# Antibody Fv design against a Burkholderiaceae cupin

The target is a cupin type-2 domain-containing protein from Burkholderiaceae.

Target sequence: MLIQWDDLPQGSAPRPGMSRKTVCGEQMSAMWVETSPATVFDGRLHHHPHEQMLLVIDGTVSVQIEDDVVHAEPGQLVYFRPMSRHAVVGVGPQGARYYELSAPARIDQLPGWVAGSALRY

Starting Fv, with each chain numbered sequentially: VH: EVQLVESGGGLVQPGGSLRLSCAASGFDIREDLMHWVRQAPGKGLEWVAYIYAQINLTSYADSVKGRFTISADTSKNTAYLQMNSLRAEDTAVYYCARQYVYSDIDFDYWGQGTLVTVSS VL: DIQMTQSPSSLSASVGDRVTITCRASQSGSYPRAWYQQKPGKAPKLLIYSATSLLSGVPSRFSGSRSGTDFTLTISSLQPEDFATYYCQQDDSYEYTYTFGQGTKVEIK

A model of the two together, with the target as the first chain:
């Protein structure tokens, strides 16, 4: 199945100047992110048991992992161990486009996700 | 509404074994971290273990490593604590607690606890 | 495991008093994150998460702050229902462990 990002709605918790779209498979998810340089990042670190990778396609993405800040360029990959504290803290002067890959799937990134939801089907 | 109900506490001799259960409702235990926290009579809180059931990711306090095993049965929405080689210092009320993963909220829901007494 | 030093271990206060409880982590890189209230015979209740964020439904007289490895819980004007024991809590992201402070009992003067 070929995924067409243009056919998908925005995911949960959008920010001004940012587009985020997520596809969840059975065991993993991919989020496609496009940001402008005007996007504001709150710098709040978070942690979760999901293993994640961030792949930069265009621009520069600044990521804090624990006490370290790294600056990822196109073609570079940032790896997040389970339970590591991390956040995207900024993007370069032309914005950025990047993927975030997660295992297991980040269902909380899907449109219509309700925080604290316990819906079962 | 989120609810956690512990069971399986009781009196056991040193060296014995006991299995605690934490039945969850109002959320899927696959989606969050499930913790065990204990409190000896008149003492403070001591974290024991957690499980993230989706990938069977577990962690234990040093005081219980090798003796206690945390597990989950997601079909029953229930977490377990298997306690082996019990010692007098394991005497405590055992709470289960949830850590909500998606909003990085700490232990937001707790059960009422189940008492474990290790005495000869 | 990382040790938490919580002070004071107990205090006496009157209704209306400003109460301050401090929690210090034993190592840099620790991130004290939460404050809990516990009344006798009851499970703990979460008050503050992520060091400074007030859980929904918790009165605004409670606040948390952080300075390095030092974390402070403040009750701006103590109420009768606030007499309880308070615990700080942190996690160690390198060891995947959690630690509570020893507790602070707040009693009526």
């Amino acid at each position: 199945m070929l995924i067409q990002w243009d056919d998908l709605p925005q995911g949960s918790a959008p920010r001004p100047g940012m587009s985020r779209k997520t596809v969840c498979g059975e065991q993993m998810s991919a989020m496609w992110v496009e940001t402008s340089p005007a996007t504001v990042f709150d710098g709040r670190l978070h942690h979760h048991p999901h293993e994640q990778m961030l792949l930069v396609i265009d621009g520069t993405v600044s990521v804090q992992i624990e006490d370290d800040v790294v600056h990822a360029e196109p073609g570079q990959l940032v790896y997040f161990r389970p339970m590591s504290r991390h956040a995207v803290v900024g993007v370069g002067p032309q914005g950025a486009r990047y993927y975030e890959l997660s295992a297991p799937a980040r269902i909380d990134q899907l449109p219509g996700w309700v925080a604290g939801s316990a819906l079962r089907y | 509404e989120v609810q956690l109900v512990e069971s399986g506490g009781g009196l056991v001799q040193p060296g014995g074994s006991l299995r605690l259960s934490c039945a969850a409702s109002g959320f899927d235990i696959r989606e969050d971290l499930m913790h065990w926290v204990r409190q000896a009579p008149g003492k403070g809180l001591e974290w024991v273990a957690y499980i993230y059931a989706q990938i069977n990711l577990t962690s234990y306090a040093d005081s219980v490593k090798g003796r206690f095993t945390i597990s989950a049965d997601t079909s029953k929405n229930t977490a377990y604590l298997q306690m082996n080689s019990l010692r007098a210092e394991d005497t405590a009320v055992y709470y289960c607690a949830r850590q909500y993963v998606y909003s990085d909220i700490d232990f937001d829901y707790w059960g009422q606890g189940t008492l474990v007494t290790v005495s000869s | 495991d990382i040790q938490m030093t919580q002070s004071p271990s107990s205090l006496s206060a009157s209704v209306g008093d400003r109460v301050t409880i401090t929690c210090r982590a034993s190592q840099s890189g620790s991130y004290p994150r939460a404050w809990y209230q516990q009344k006798p015979g009851k499970a703990p209740k979460l008050l503050i998460y992520s060091a400074t964020s007030l859980l929904s439904g918790v009165p605004s007289r409670f606040s948390g702050s952080r300075s390095g490895t030092d974390f402070t819980l403040t009750i701006s004007s103590l109420q009768p229902e606030d007499f309880a024991t308070y615990y700080c809590q942190q996690d160690d992201s390198y060891e995947y462990t959690y630690t509570f402070g020893q507790g602070t009992k707040v009693e009526i003067k």

All structures and binding outcomes here are computed predictions, not measurements.

## Trial 1: heavy D104Y + light R33A + light Y96D

Heavy D104 and light R33 both hydrogen-bond to target H47, while light Y96 bonds to target R81 and rests against M83. The variant ranks lower than the starting design, which remains the template. No reliable pose emerges; the loss of those hydrogen bonds may be responsible, but the mutations cannot be judged separately.

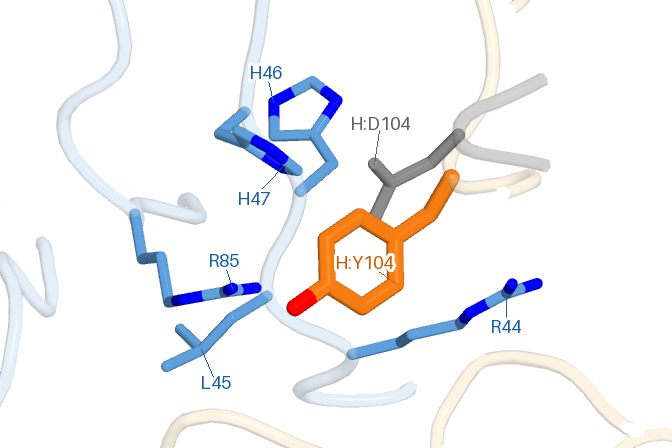
Heavy D104Y overlaid on the template pose, with the old side chain gray, the new one orange, and target residues including H47 and R85 blue. Throughout, dashed lines are the polar contacts of just the one model drawn; the description keeps to bonds found in a majority of the models.

## Trial 2: light Y96R

The tyrosine contacting target R81 and M83 now changes alone. Predicted affinity rises sharply, and this becomes the template. The arginine keeps the M83 contact and hydrogen-bonds to the target's P82 backbone, despite the like charge of R81 nearby.

The pose also shifts: heavy Y102, S103 and I105 engage target A118, S117 and R120, respectively, while heavy Y100 releases target G116 and light Y31 leaves target R85. The gain probably reflects both the local backbone bond and this broader hold on the target's C-terminal tail.

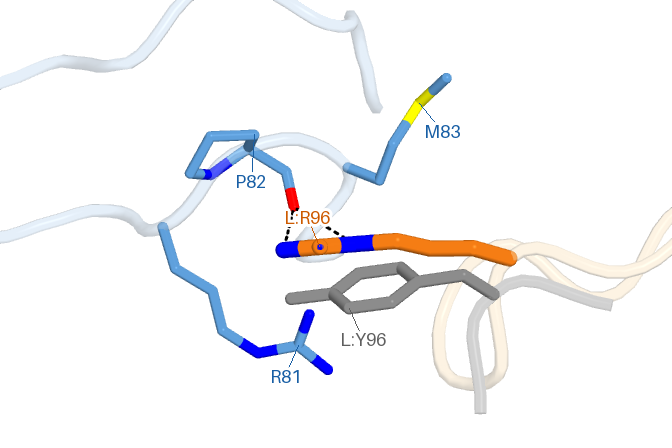
Light Y96R beside target R81, P82 and M83.

## Trial 3: heavy D106W

In the new template, heavy D106 forms a salt bridge with target R120. The calculation strongly disfavors tryptophan and gives no dependable pose. A bulky neutral ring cannot replace the charge pair, which likely helps anchor the tail.

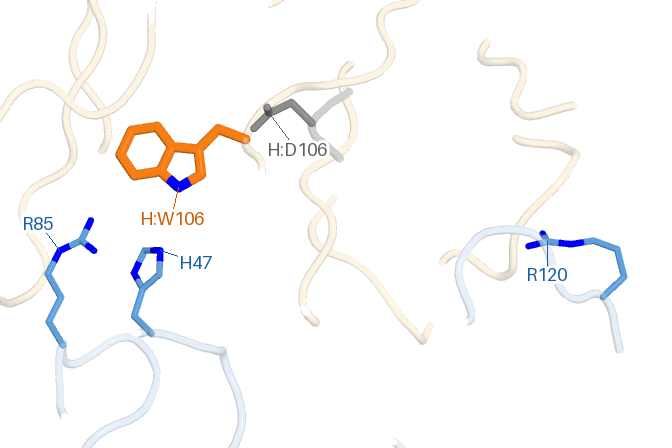
Heavy D106W with target H47, R85 and R120.

## Trial 4: heavy Y100F

Heavy Y100 only grazes target W113 and A115. Predicted affinity is essentially unchanged, and the template keeps its tyrosine. Phenylalanine makes no persistent contact, and light S93 loses a bond to the target's M83 backbone. The tyrosine hydroxyl appears dispensable in this pose.

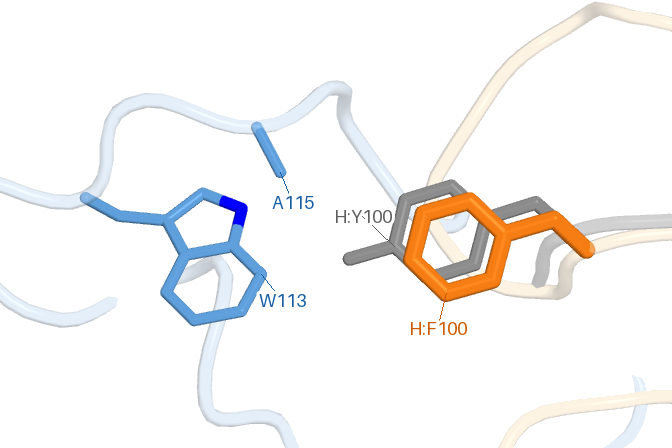
Heavy Y100F near target W113 and A115.

## Trial 5: heavy L57W

Heavy L57 lies against target P82. With tryptophan, the design is predicted to bind much more weakly. Its placement is uncertain, but the indole may be too large for a spot that accommodates leucine.

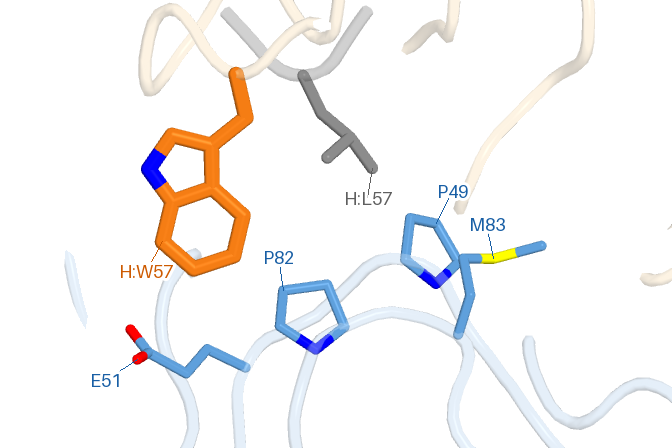
Heavy L57W with target P49, E51, P82 and M83.

## Trial 6: heavy L33K + heavy Y50E + light R96K

Heavy L33 contacts target P49, heavy Y50 brushes target M83, and light R96 holds target P82 and M83. This combination ranks far lower, with no well-defined complex. Placing new charges against proline and methionine is plausibly costly, although the shorter lysine at light 96 could also contribute.

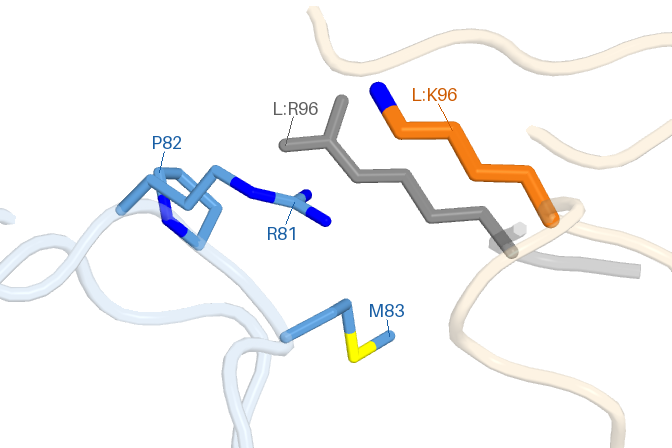
Light R96K overlaid on the template pose, with target R81, P82 and M83.

## Trial 7: heavy Y50K

This time heavy Y50, with its glancing contact to target M83, is the only residue changed. Predicted affinity falls steeply, and the Fv cannot be placed reliably. So slight a contact hardly explains the drop; perhaps the ring supports the neighboring binder loops.

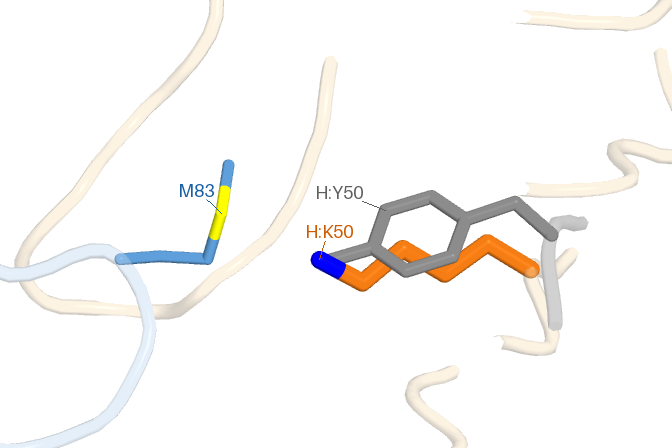
Heavy Y50K near target M83.

## Trial 8: heavy Q99F + light Y94R + light R96Q

Heavy Q99 skims target R120, light Y94 contacts target E66 and makes a backbone hydrogen bond to R81, and light R96 engages target P82 and M83. The set is disfavored, so the template stands.

Heavy F99 meets target H47, light R94 pairs with target D67, and light Q96 preserves the P82 and M83 contacts. However, light R33 and S93 lose their bonds to the target backbone at Y121 and M83, which may outweigh the additions.

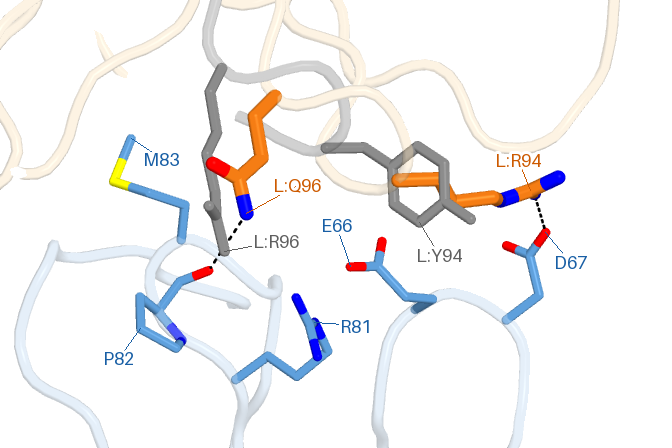
Light R96Q + Y94R with target E66, D67, R81, P82 and M83.

## Trial 9: heavy V101A

Heavy V101 sits against target P49. Trimming it to alanine brings a large fall in predicted affinity and leaves the pose unresolved. The valine's branched side chain probably supplies hydrophobic contact that a lone methyl cannot.

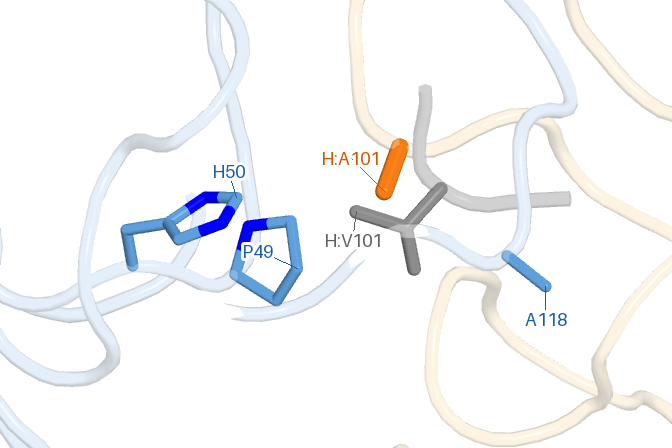
Heavy V101A with target P49, H50 and A118.

## Trial 10: heavy E31D + Y52F + S103G

Heavy E31 has no stable target contact, heavy Y52 covers target P49 and P104, and heavy S103 bonds backbone to backbone with target S117. The variant is predicted to bind more tightly, and all three mutations enter the template.

Those positions keep the same contact pattern. Elsewhere, heavy Y102 trades target H50 for S117, heavy D104 settles against target R120, and light D91 forms a salt bridge with that arginine. Glycine may let CDR-H3 fit the tail better, but its effect is not isolated.

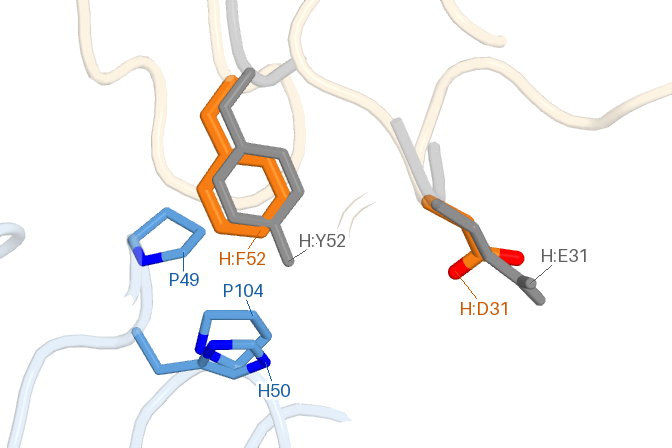
Heavy Y52F + E31D with target P49, H50 and P104.

## Trial 11: heavy Y100D + heavy V101P + light Y94R

Heavy Y100 lies at the fringe of target W113 and A115, heavy V101 contacts target P49, and light Y94 leans on target E66. The calculation ranks this variant far below the template. The P49 and E66 contacts survive, but the pose moves, pulling heavy Y102 off target S117 and A118 and heavy L57 off target P82. Even a new salt bridge from heavy D32 to target R120 does not compensate, possibly because CDR-H3 is distorted.

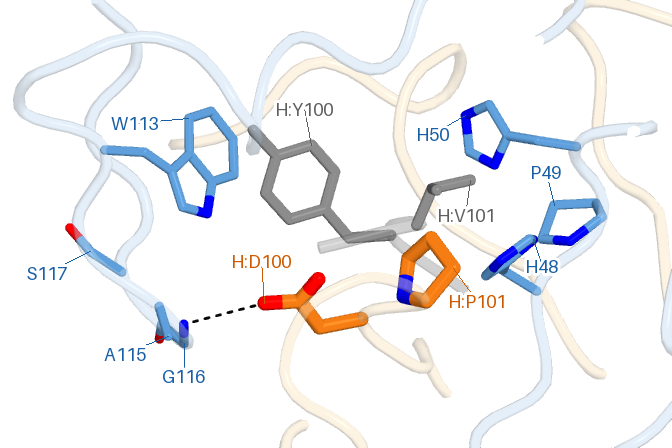
Heavy V101P + Y100D with target residues including P49, W113, G116 and S117.

## Trial 12: heavy F52L + light R33T + light R96Y

Heavy F52 spans target P49 and P104, light R33 touches the like-charged target R120, and light R96 bonds to the target's P82 backbone. Much weaker binding is predicted, without a trustworthy pose. Undoing trial 2 is a likely cause, though the other mutations may add to the loss.

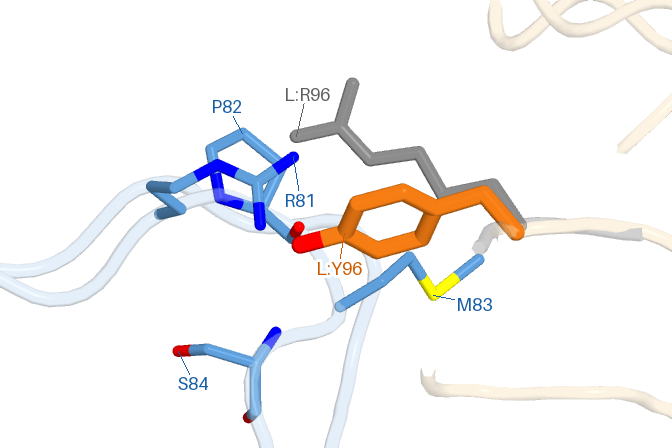
Light R96Y overlaid on the template pose, with target R81 through S84.

## Trial 13: light D91H

Light D91 forms a salt bridge with target R120. Histidine is heavily disfavored. It contacts target H47 and M83 instead, and the Fv shifts, with heavy Y102 leaving target I107 and S117 as heavy D31 picks up R120. This suggests that an acid at light 91 helps set the orientation.

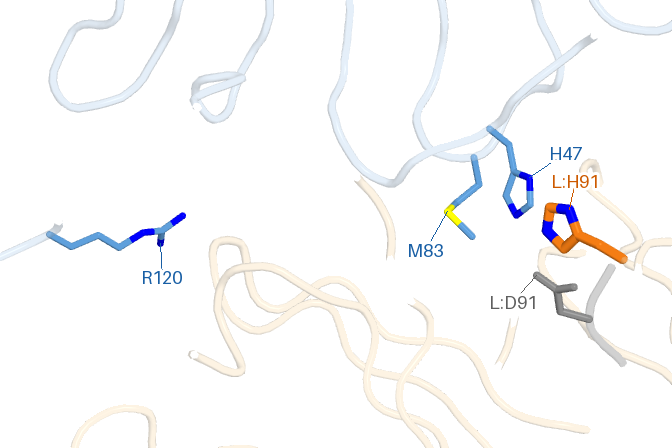
Light D91H with target H47, M83 and R120.

## Trial 14: light D91E

The same aspartate, paired with target R120, now lengthens by a methylene. Predicted affinity rises, and the mutation is kept. Glutamate retains the salt bridge while packing against and hydrogen-bonding to target H47. Light Y31 also regains target R85, and light R33 stops packing against R120. The extra reach apparently lets one acid serve both H47 and R120.

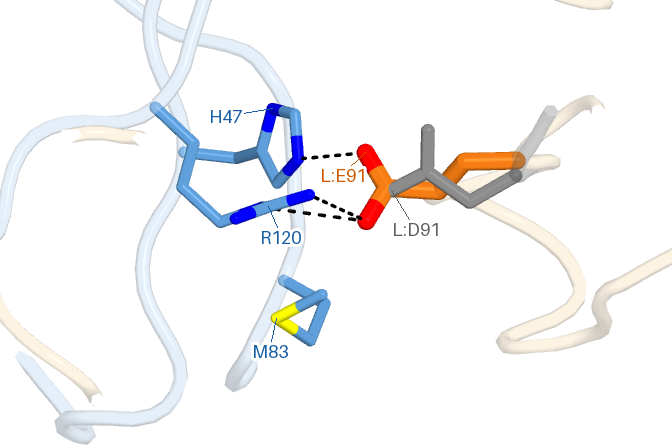
Light D91E with target H47, M83 and R120.

## What this target wants from a binder

The best design carries heavy E31D + Y52F + S103G and light D91E + Y96R. It ranks far above the start, with a confidently modelled interface.

Final sequence: VH: EVQLVESGGGLVQPGGSLRLSCAASGFDIRDDLMHWVRQAPGKGLEWVAYIFAQINLTSYADSVKGRFTISADTSKNTAYLQMNSLRAEDTAVYYCARQYVYGDIDFDYWGQGTLVTVSS VL: DIQMTQSPSSLSASVGDRVTITCRASQSGSYPRAWYQQKPGKAPKLLIYSATSLLSGVPSRFSGSRSGTDFTLTISSLQPEDFATYYCQQEDSYERTYTFGQGTKVEIK

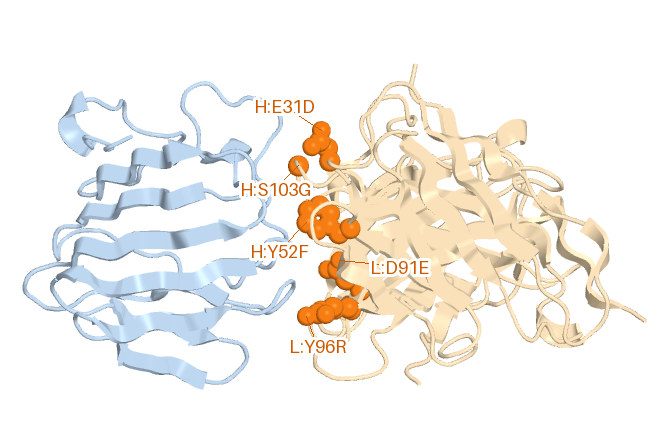
The final complex, with the target pale blue, the binder pale orange, and side chains that differ from the start as orange spheres.

The predictions favor nonpolar cover for the target's prolines: heavy L33, F52 and V101 around P49, heavy F52 and I55 on P104, and the moderately sized heavy L57 on P82. Along the target's tail, they favor an aromatic at heavy 102, backbone hydrogen bonds from heavy 103 and 105, and acids at heavy 106 and light 91 to pair with R120. Glutamate does best among the residues tried at light 91, where it also reaches target H47. At light 96, arginine is preferred, bonding to the target's P82 backbone and lying against M83.

The changes to avoid, by the same calculations, are replacing either acid with a ring, putting tryptophan at heavy 57, shrinking heavy 101, and placing lysine at heavy 50. An added salt bridge is no assurance of higher predicted affinity when existing packing or backbone bonds are lost along with it.